A binder to this site on a bacterial SHOCT domain-containing protein faced a chemically mixed surface. The mostly helical patch combined leucines and a tyrosine with basic and acidic side chains, so covering its nonpolar carbon also meant accommodating charges of both signs.

Target sequence: MPSQWETFVDTLIAGGKQIAKDELKILISLSKEDANDFIRSQGEKLERYLDLLAAGQITKEEFELLVKDLKDLTEMRALELQVAAKASAQRLVAGVTKLIIEGLLKLV

Starting nanobody (VHH): DVQLQASGGGSVQAGGSLRLSCVASQNILSKYLMGWYRQVPGSQRERVALIDDDIPLLAGSVEGRFTISRDNAKNSIYLQMNNLKPEDSAVYYCRALYKTSYWGQGTQVTVSS

A model of the two together, with the target as the first chain:
């Protein structure tokens, strides 16, 4: 079954917004399935924040602060991660920046 | 349904401290975004603090003075309020958010000059 955020994003796309839904879904899925426990937890948090936003349980401003904190923590922790987990952290940081901060947040 | 019980309110002079507690009826803190909100009569509830896992997010007006923390073993979150000001006087509510949200009963905080 699709997550609440996927349904929400589908309604935005149906309303004419250009959102890279498939790229965001791939970013979340890869993060949640990562071999590293920290990366998996960040993926789970990101999806939870998206679902809360989609359900109207947090505001756009709260969502923005939460995802920026997630990005900053991931970026900080990447400094101490081994090569594969560091690459995963960098992908997550770049994805959150491109797809959410510079993308989704400007359209909600 | 999740039930939340807030406590720890009271009266204190400006500059003082209080510690609020919120206990949940079920073991939910690992799954829920938790928070503290406050309300003065005639106004909307305002966010004071959120916490996910051990990562806090504080409102700018209380940053540096308030601390939110979590104890999963006690199924509780806390709000440590230091250097209290009269404008902090309000009813404080805890909130648990997952797919929907639950509110606790409020606890009154009164800060006198």
């Amino acid at each position: 079954m699709p997550s609440q955020w996927e349904t929400f994003v589908d309604t935005l796309i149906a309303g004419g917004k250009q959102i890279a839904k498939d790229e965001l879904k791939i970013l979340i899925s890869l993060s949640k399935e990562d071999a590293n426990d920290f990366i998996r937890s960040q993926g789970e948090k990101l999806e939870r924040y998206l679902d809360l936003l989609a359900a109207g349980q947090i505001t756009k401003e709260e969502f923005e602060l939460l995802v920026k904190d997630l990005k900053d923590l991931t970026e900080m922790r990447a400094l101490e991660l081994q090569v594969a987990a560091k690459a995963s952290a960098q992908r997550l940081v770049a994805g959150v920046t491109k797809l959410i901060i510079e993308g989704l947040l400007k359209l909600v | 349904d999740v039930q939340l019980q807030a406590s720890g309110g009271g009266s204190v002079q400006a500059g003082g401290s209080l510690r609020l507690s919120c206990v949940a009826s079920q073991n939910i803190l690992s799954k829920y975004l938790m928070g503290w909100y406050r309300q003065v009569p005639g106004s909307q509830r305002e966010r004071v603090a959120l916490i996910d896992d051990d990562i806090p997010l504080l409102a700018g007006s209380v940053e540096g003075r308030f601390t939110i923390s979590r104890d999963n073993a006690k199924n509780s979150i806390y709000l440590q309020m230091n250097n209290l000001k009269p404008e902090d006087s309000a009813v404080y509510y805890c909130r648990a958010l997952y797919k929907t949200s639950y509110w606790g009963q409020g606890t009154q905080v009164t800060v006198s000059s």

All structures and binding outcomes were computed predictions, and none was measured experimentally. Numbering is sequential along each chain rather than by an antibody scheme. Every mutation was in the binder, and each mutant was compared with the parent sequence, the best design up to that point.

Tyr98 to Asn replaced a CDR3 ring that lay against target Arg48. The mutant ranked about the same, and the parent sequence was kept. Asn98 only grazed target Arg48 and Leu52, suggesting that the ring offered little net benefit.

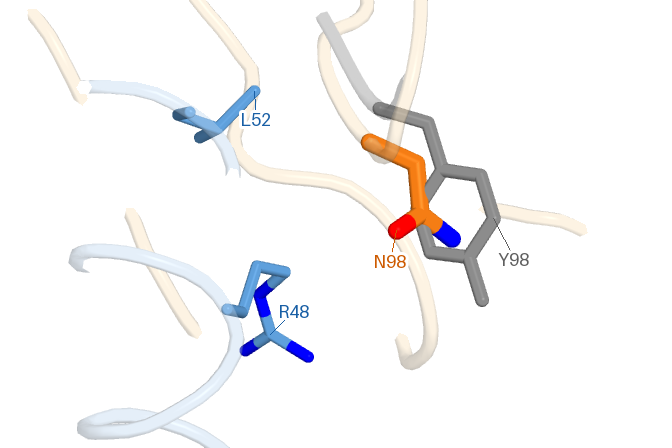
Tyr98 to Asn is shown near target Arg48 and Leu52, with the old side chain gray, the new one orange and target residues blue. Throughout, dashed lines are the polar contacts of just the one model drawn; the description keeps to bonds found in a majority of the models.

Arg95 to Leu changed a CDR3 residue that hydrogen-bonded to the backbone of Gln57, in a target loop. The calculation strongly disfavored this mutant. No reliable binding geometry emerged, plausibly because a leucine side chain cannot donate that hydrogen bond.

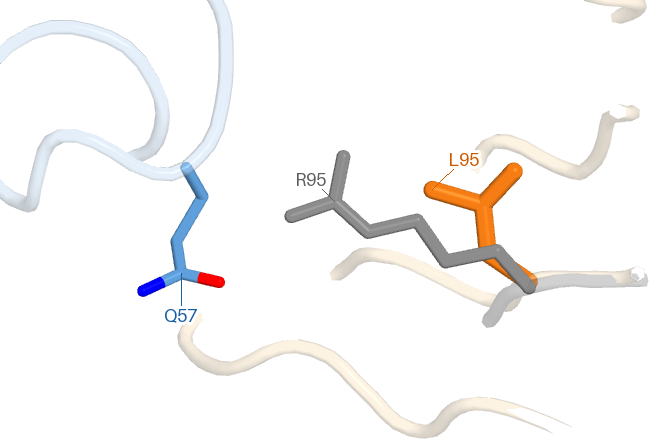
Arg95 to Leu is shown with target Gln57.

Leu50 to Phe, Arg95 to Val and Leu97 to Ile were combined. Leu50 in CDR2 had brushed target Leu66, Arg95 had bonded to target Gln57, and Leu97 had rested on target Leu52 and Gln57. The mutant was predicted to bind worse. Phe50 reached target Ile58 and Ile97 met target Arg48, but Val95 had no stable partner, and binder Ser101 lost its backbone hydrogen bond to target Gln57. The new packing apparently did not repay the lost polar contacts.

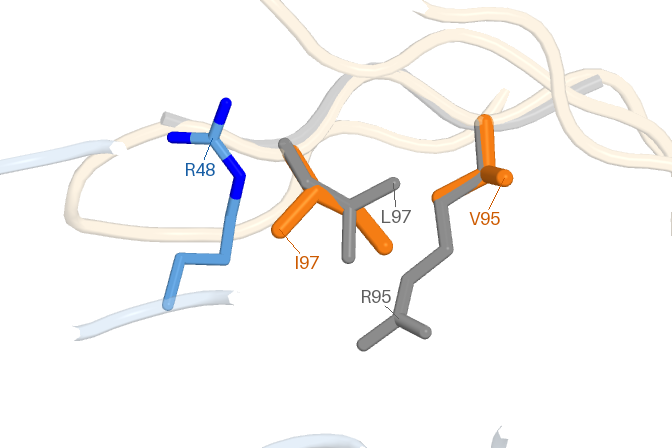
Leu97 to Ile and Arg95 to Val are shown with target Arg48, the old binder superimposed on the new pose.

Leu97 to Ala, Tyr98 to Ser and Ser101 to Asp altered CDR3, where the leucine had contacted target Leu52 and Gln57, the tyrosine had contacted target Arg48, and the serine had hydrogen-bonded to target Gln57. This combination ranked lower. Ala97 kept only faint contacts, Ser98 bonded through its backbone to target Gln57, and Asp101 merely leaned on that glutamine. Losing the Ser101 hydrogen bonds was a possible cause, though it was not isolated.

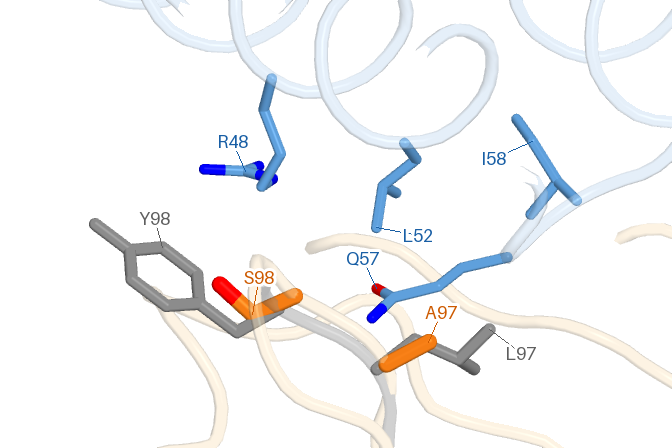
Leu97 to Ala and Tyr98 to Ser appear with target Arg48, Leu52, Gln57 and Ile58.

In CDR2, Leu50 to Thr, Asp53 to Asn and Leu57 to Arg affected, respectively, a light contact with target Leu66, a salt bridge to target Lys45, and packing against target Leu65 and Leu66. Predicted binding was essentially unchanged, so the parent sequence stood. The binder shifted, with Thr50 disengaged, Asn53 skimming target Lys45, and Arg57 forming salt bridges to target Asp69 and Asp72. Binder Arg47 switched from target Glu62 to Asp69, and binder Asp52 paired with target Lys45. The new ion pairs may have balanced the losses.

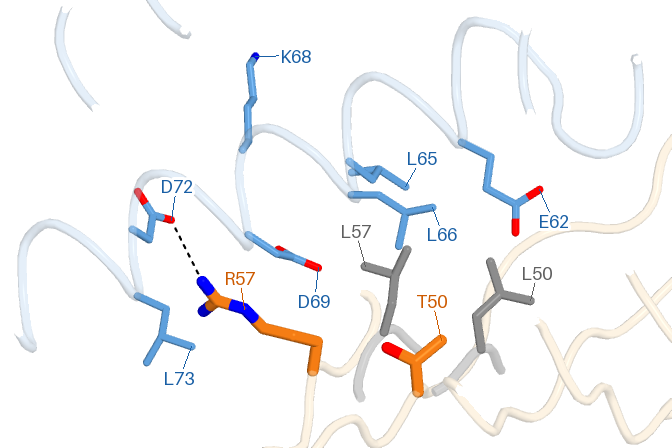
Leu57 to Arg and Leu50 to Thr appear with target residues including Glu62, Leu66, Asp69 and Asp72.

Ile55 to Leu and Ser101 to Lys changed a residue packed against target Leu73 and another hydrogen-bonded to target Gln57. The result was a far poorer predicted binder. It could not be placed with confidence, perhaps because the long, charged lysine disturbed the bonding to the target loop, although either mutation could have contributed.

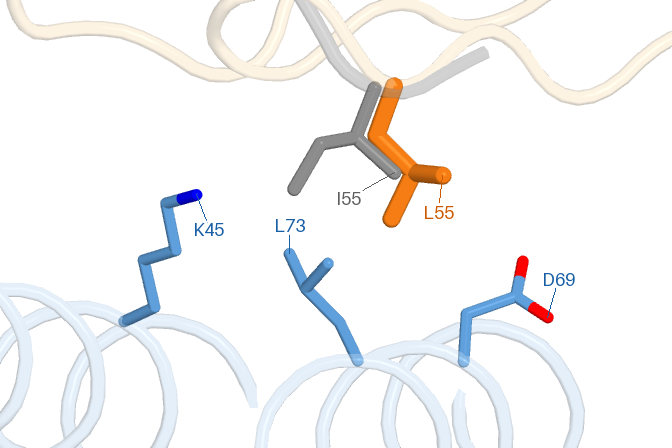
Ile55 to Leu is drawn with target Lys45, Asp69 and Leu73.

Asp52 to Tyr, Ile55 to Leu and Pro56 to Ala came together. Asp52 had formed a salt bridge with target Arg48 and a hydrogen bond with target Tyr49, Ile55 had met target Leu73, and Pro56 had grazed target Asp69. The mutant was expected to be a weaker binder. Tyr52 hydrogen-bonded to target Arg48 and lay against target Tyr49, Leu55 contacted target Leu66 and Asp69, and Ala56 had no lasting contact. Binder Leu33 also left target Leu66, and this or the missing salt bridge may have explained the decline.

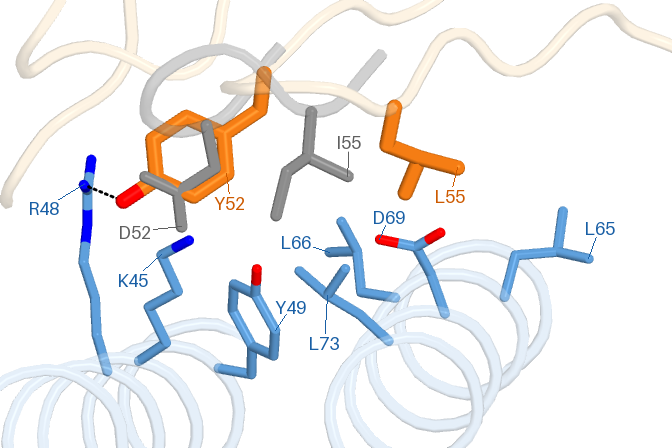
Asp52 to Tyr and Ile55 to Leu are shown with target residues including Arg48, Tyr49, Leu66 and Asp69.

Arg95 to Gly, Leu97 to Asn and Ser101 to Gly all replaced partners of target Gln57, with Leu97 also touching target Leu52. This mutant ranked far lower. No dependable complex was obtained, probably reflecting lost side-chain hydrogen bonds and the flexibility that glycines add to a loop.

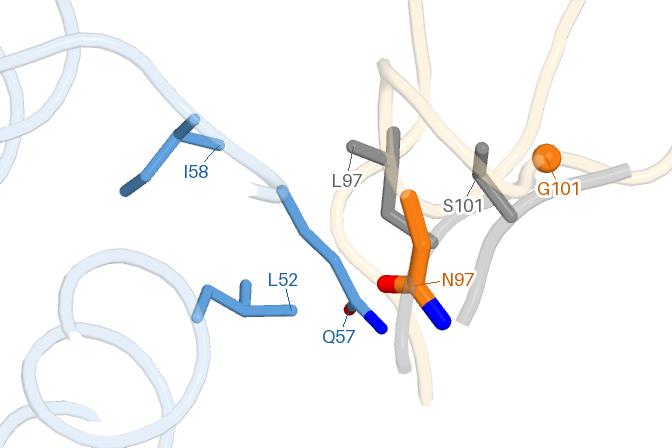
Leu97 to Asn and Ser101 to Gly appear with target Leu52, Gln57 and Ile58.

Lys31 to Ser, Arg95 to Asn and Thr100 to Gly were tested next. Lys31 and Thr100 had made marginal contacts with target Arg48 and Gln57, respectively, while Arg95 had bonded to that glutamine's backbone. The mutant was predicted to bind much worse. Its placement was uncertain, and asparagine may have been too short to replace arginine, though the other mutations could not be excluded.

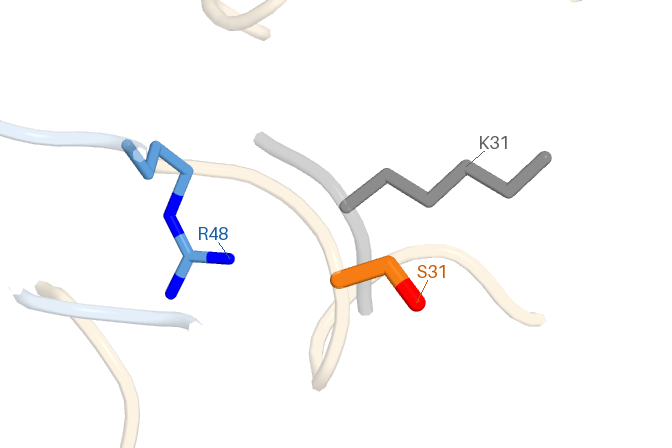
Lys31 to Ser is drawn with target Arg48.

Leu50 to Val, Asp53 to Trp and Tyr98 to Phe changed residues that had, in turn, brushed target Leu66, paired with target Lys45 and rested on target Arg48. The set was heavily disfavored by the calculation. It yielded no trustworthy pose, and exchanging a small acid for a bulky indole beside the target lysine was one plausible cause.

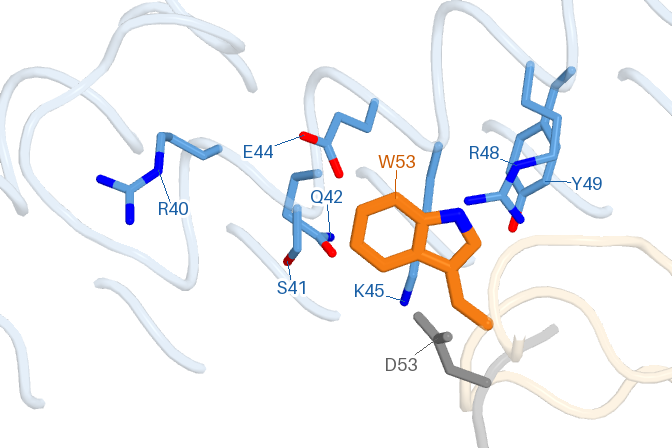
Asp53 to Trp is overlaid on the parent's pose, among target residues including Ser41, Lys45, Arg48 and Tyr49.

Ile55 to Thr and Leu57 to Ile altered the CDR2 residues lying against target Leu73 and against target Leu65 and Leu66, respectively. The mutant ranked higher and became the parent sequence. Thr55 lightly touched target Lys45, Asp69 and Leu73, while Ile57 retained the leucine contacts and added target Asp69. A hydroxyl may have suited those charged neighbors, but the contributions of the two mutations were not separated.

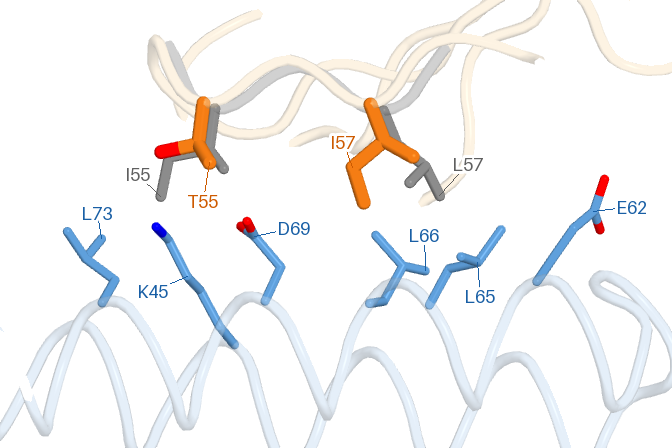
Leu57 to Ile and Ile55 to Thr appear with target residues including Lys45, Leu65, Leu66, Asp69 and Leu73.

Asp52 to Ile and Asp53 to Trp replaced the acids paired with target Arg48 and Lys45, the first also bonded to target Tyr49. A much weaker binder was predicted. No convincing interface formed, consistent with the cost of presenting nonpolar groups to basic side chains.

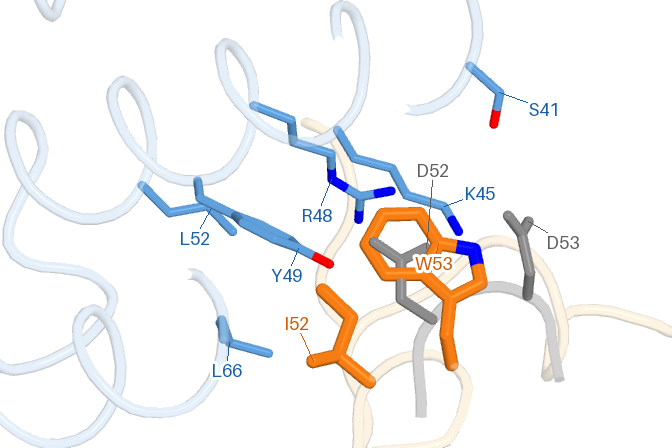
Asp52 to Ile and Asp53 to Trp are shown with target residues including Lys45, Arg48 and Tyr49.

Ser30 to Asp in CDR1 accompanied Leu97 to Ala and Tyr98 to Gly. Ser30 had lacked a regular partner, whereas Leu97 had contacted target Leu52 and Gln57, and Tyr98 target Arg48. The calculation favored this mutant, and all three mutations were carried forward. Asp30 approached target Arg48, while Ala97 and Gly98 skimmed target Leu52 and Gln57. Binder Leu33 gained packing against target Leu52 and binder Thr55 bonded to target Lys45, although binder Ile57 left target Leu65. Because Ala97 had also appeared in a lower-ranked mutant, the benefit probably depended on its companions, perhaps the added negative charge.

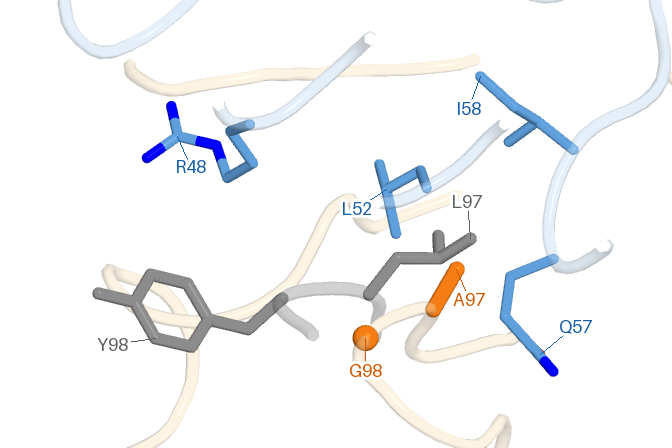
Leu97 to Ala and Tyr98 to Gly are drawn with target Arg48, Leu52, Gln57 and Ile58.

Leu33 to Asp, Lys99 to Arg and Ser101 to Thr followed. Leu33 had sat against target Leu52 and Leu66, Lys99 had grazed target Ala55 and Gln57, and Ser101 had hydrogen-bonded to that glutamine. The mutant ranked far below the parent sequence. Its geometry was unresolved, and placing a carboxylate against leucines seemed the likeliest of the three causes.

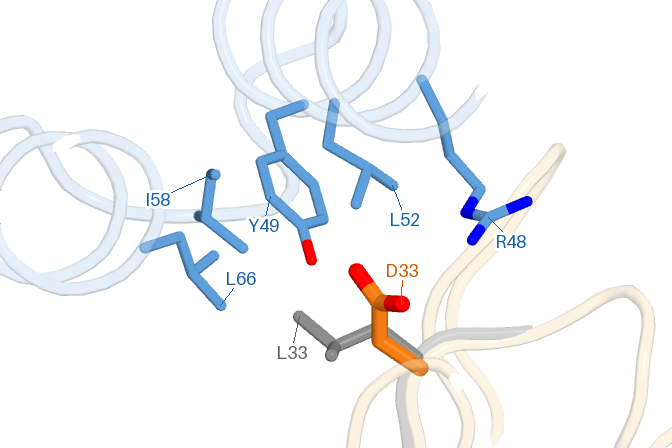
Leu33 to Asp is overlaid on the parent's pose, with target Arg48, Tyr49, Leu52, Ile58 and Leu66.

Gly98 to Thr and Thr100 to Ile enlarged residues that had lightly touched target Gln57 and, for Gly98, target Leu52. This was a poorer predicted binder. The same faint contacts persisted and binder Ile57 regained target Leu65, so the contacts did not explain the result.

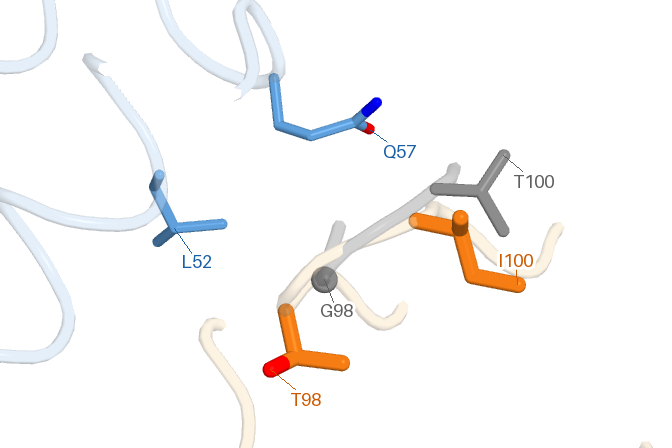
Gly98 to Thr and Thr100 to Ile appear with target Leu52 and Gln57.

Pro56 to Thr changed a CDR2 residue with no consistent target contact in the parent sequence. The mutant was expected to be a much stronger binder and was adopted. Thr56 itself only brushed target Asp69, but binder Asp54 gained a salt bridge to target Lys45, binder Thr55 bonded to target Asp69, and the backbone of binder Asp30 bonded to target Arg48. Binder Tyr37 lost a hydrogen bond to target Glu62, and binder Asp53 and Ile57 lost packing against target Lys45 and Leu66, respectively. Removing proline's backbone constraint may have let neighboring residues align better with the target's charges.

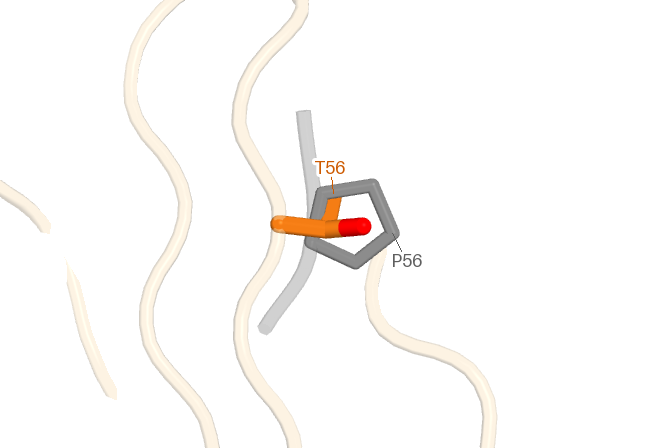
Pro56 to Thr is shown with no target residue near enough to be drawn.

Leu33 to Phe and Ile57 to Arg replaced one side chain contacting target Leu52 and Leu66 and another contacting target Leu65 and Asp69. The pair was predicted to bind far worse. No reliable arrangement was found. Arg57 had been tolerated in a different background, which hinted at crowding by Phe33 without establishing it.

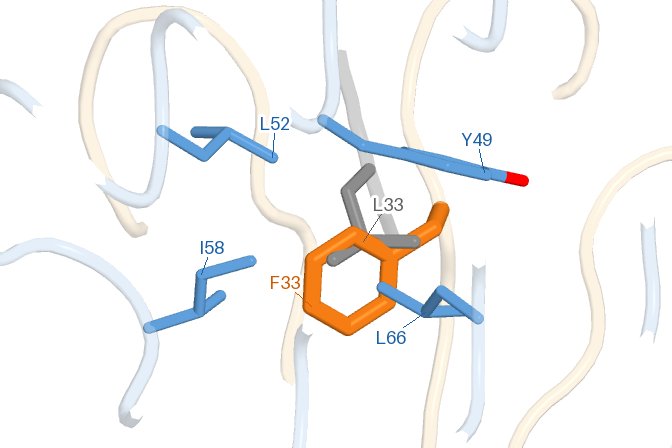
Leu33 to Phe is drawn with target Tyr49, Leu52, Ile58 and Leu66.

The best design overall carried Ser30 to Asp, Ile55 to Thr, Pro56 to Thr, Leu57 to Ile, Leu97 to Ala and Tyr98 to Gly. It ranked far above the starting nanobody, and its interface was predicted with confidence.

Final sequence: DVQLQASGGGSVQAGGSLRLSCVASQNILDKYLMGWYRQVPGSQRERVALIDDDTTILAGSVEGRFTISRDNAKNSIYLQMNNLKPEDSAVYYCRAAGKTSYWGQGTQVTVSS

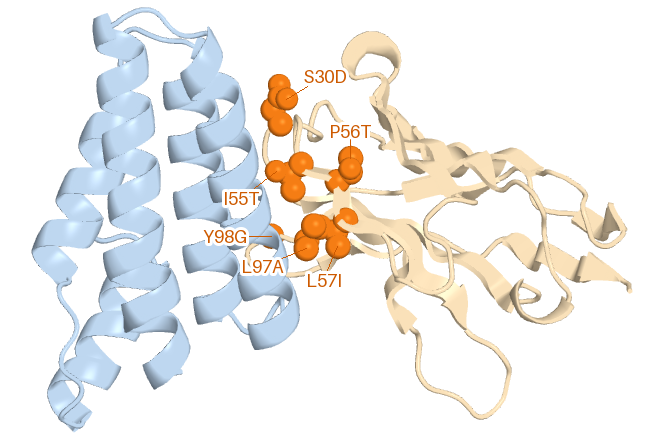
The whole final complex is shown with the target pale blue, the binder pale orange and side chains differing from the start as orange spheres.

Overall, the predictions favored an acidic, polar CDR2 facing the target's charged residues. Binder Asp52 engaged target Arg48 and Tyr49, binder Asp53 bonded to target Ser41, binder Asp54 paired with target Lys45, and binder Thr55 linked target Lys45 and Asp69. Threonine in place of proline at binder position 56 was the only gain traced to a single mutation. Aliphatic side chains at binder positions 33, 50 and 57 covered target Leu52, Leu65 and Leu66, while the binder's framework Arg47 paired with target Glu62. Binder Arg95 and Ser101 supplied hydrogen bonds to target Gln57, and every mutant that changed either ranked lower. Small residues at binder positions 97 and 98 were favored in combination with Asp30. Although the evidence came from combined mutations, the predictions argued against bulky, uncharged replacements at binder positions 52 and 53, and against an acid or an aromatic ring at position 33.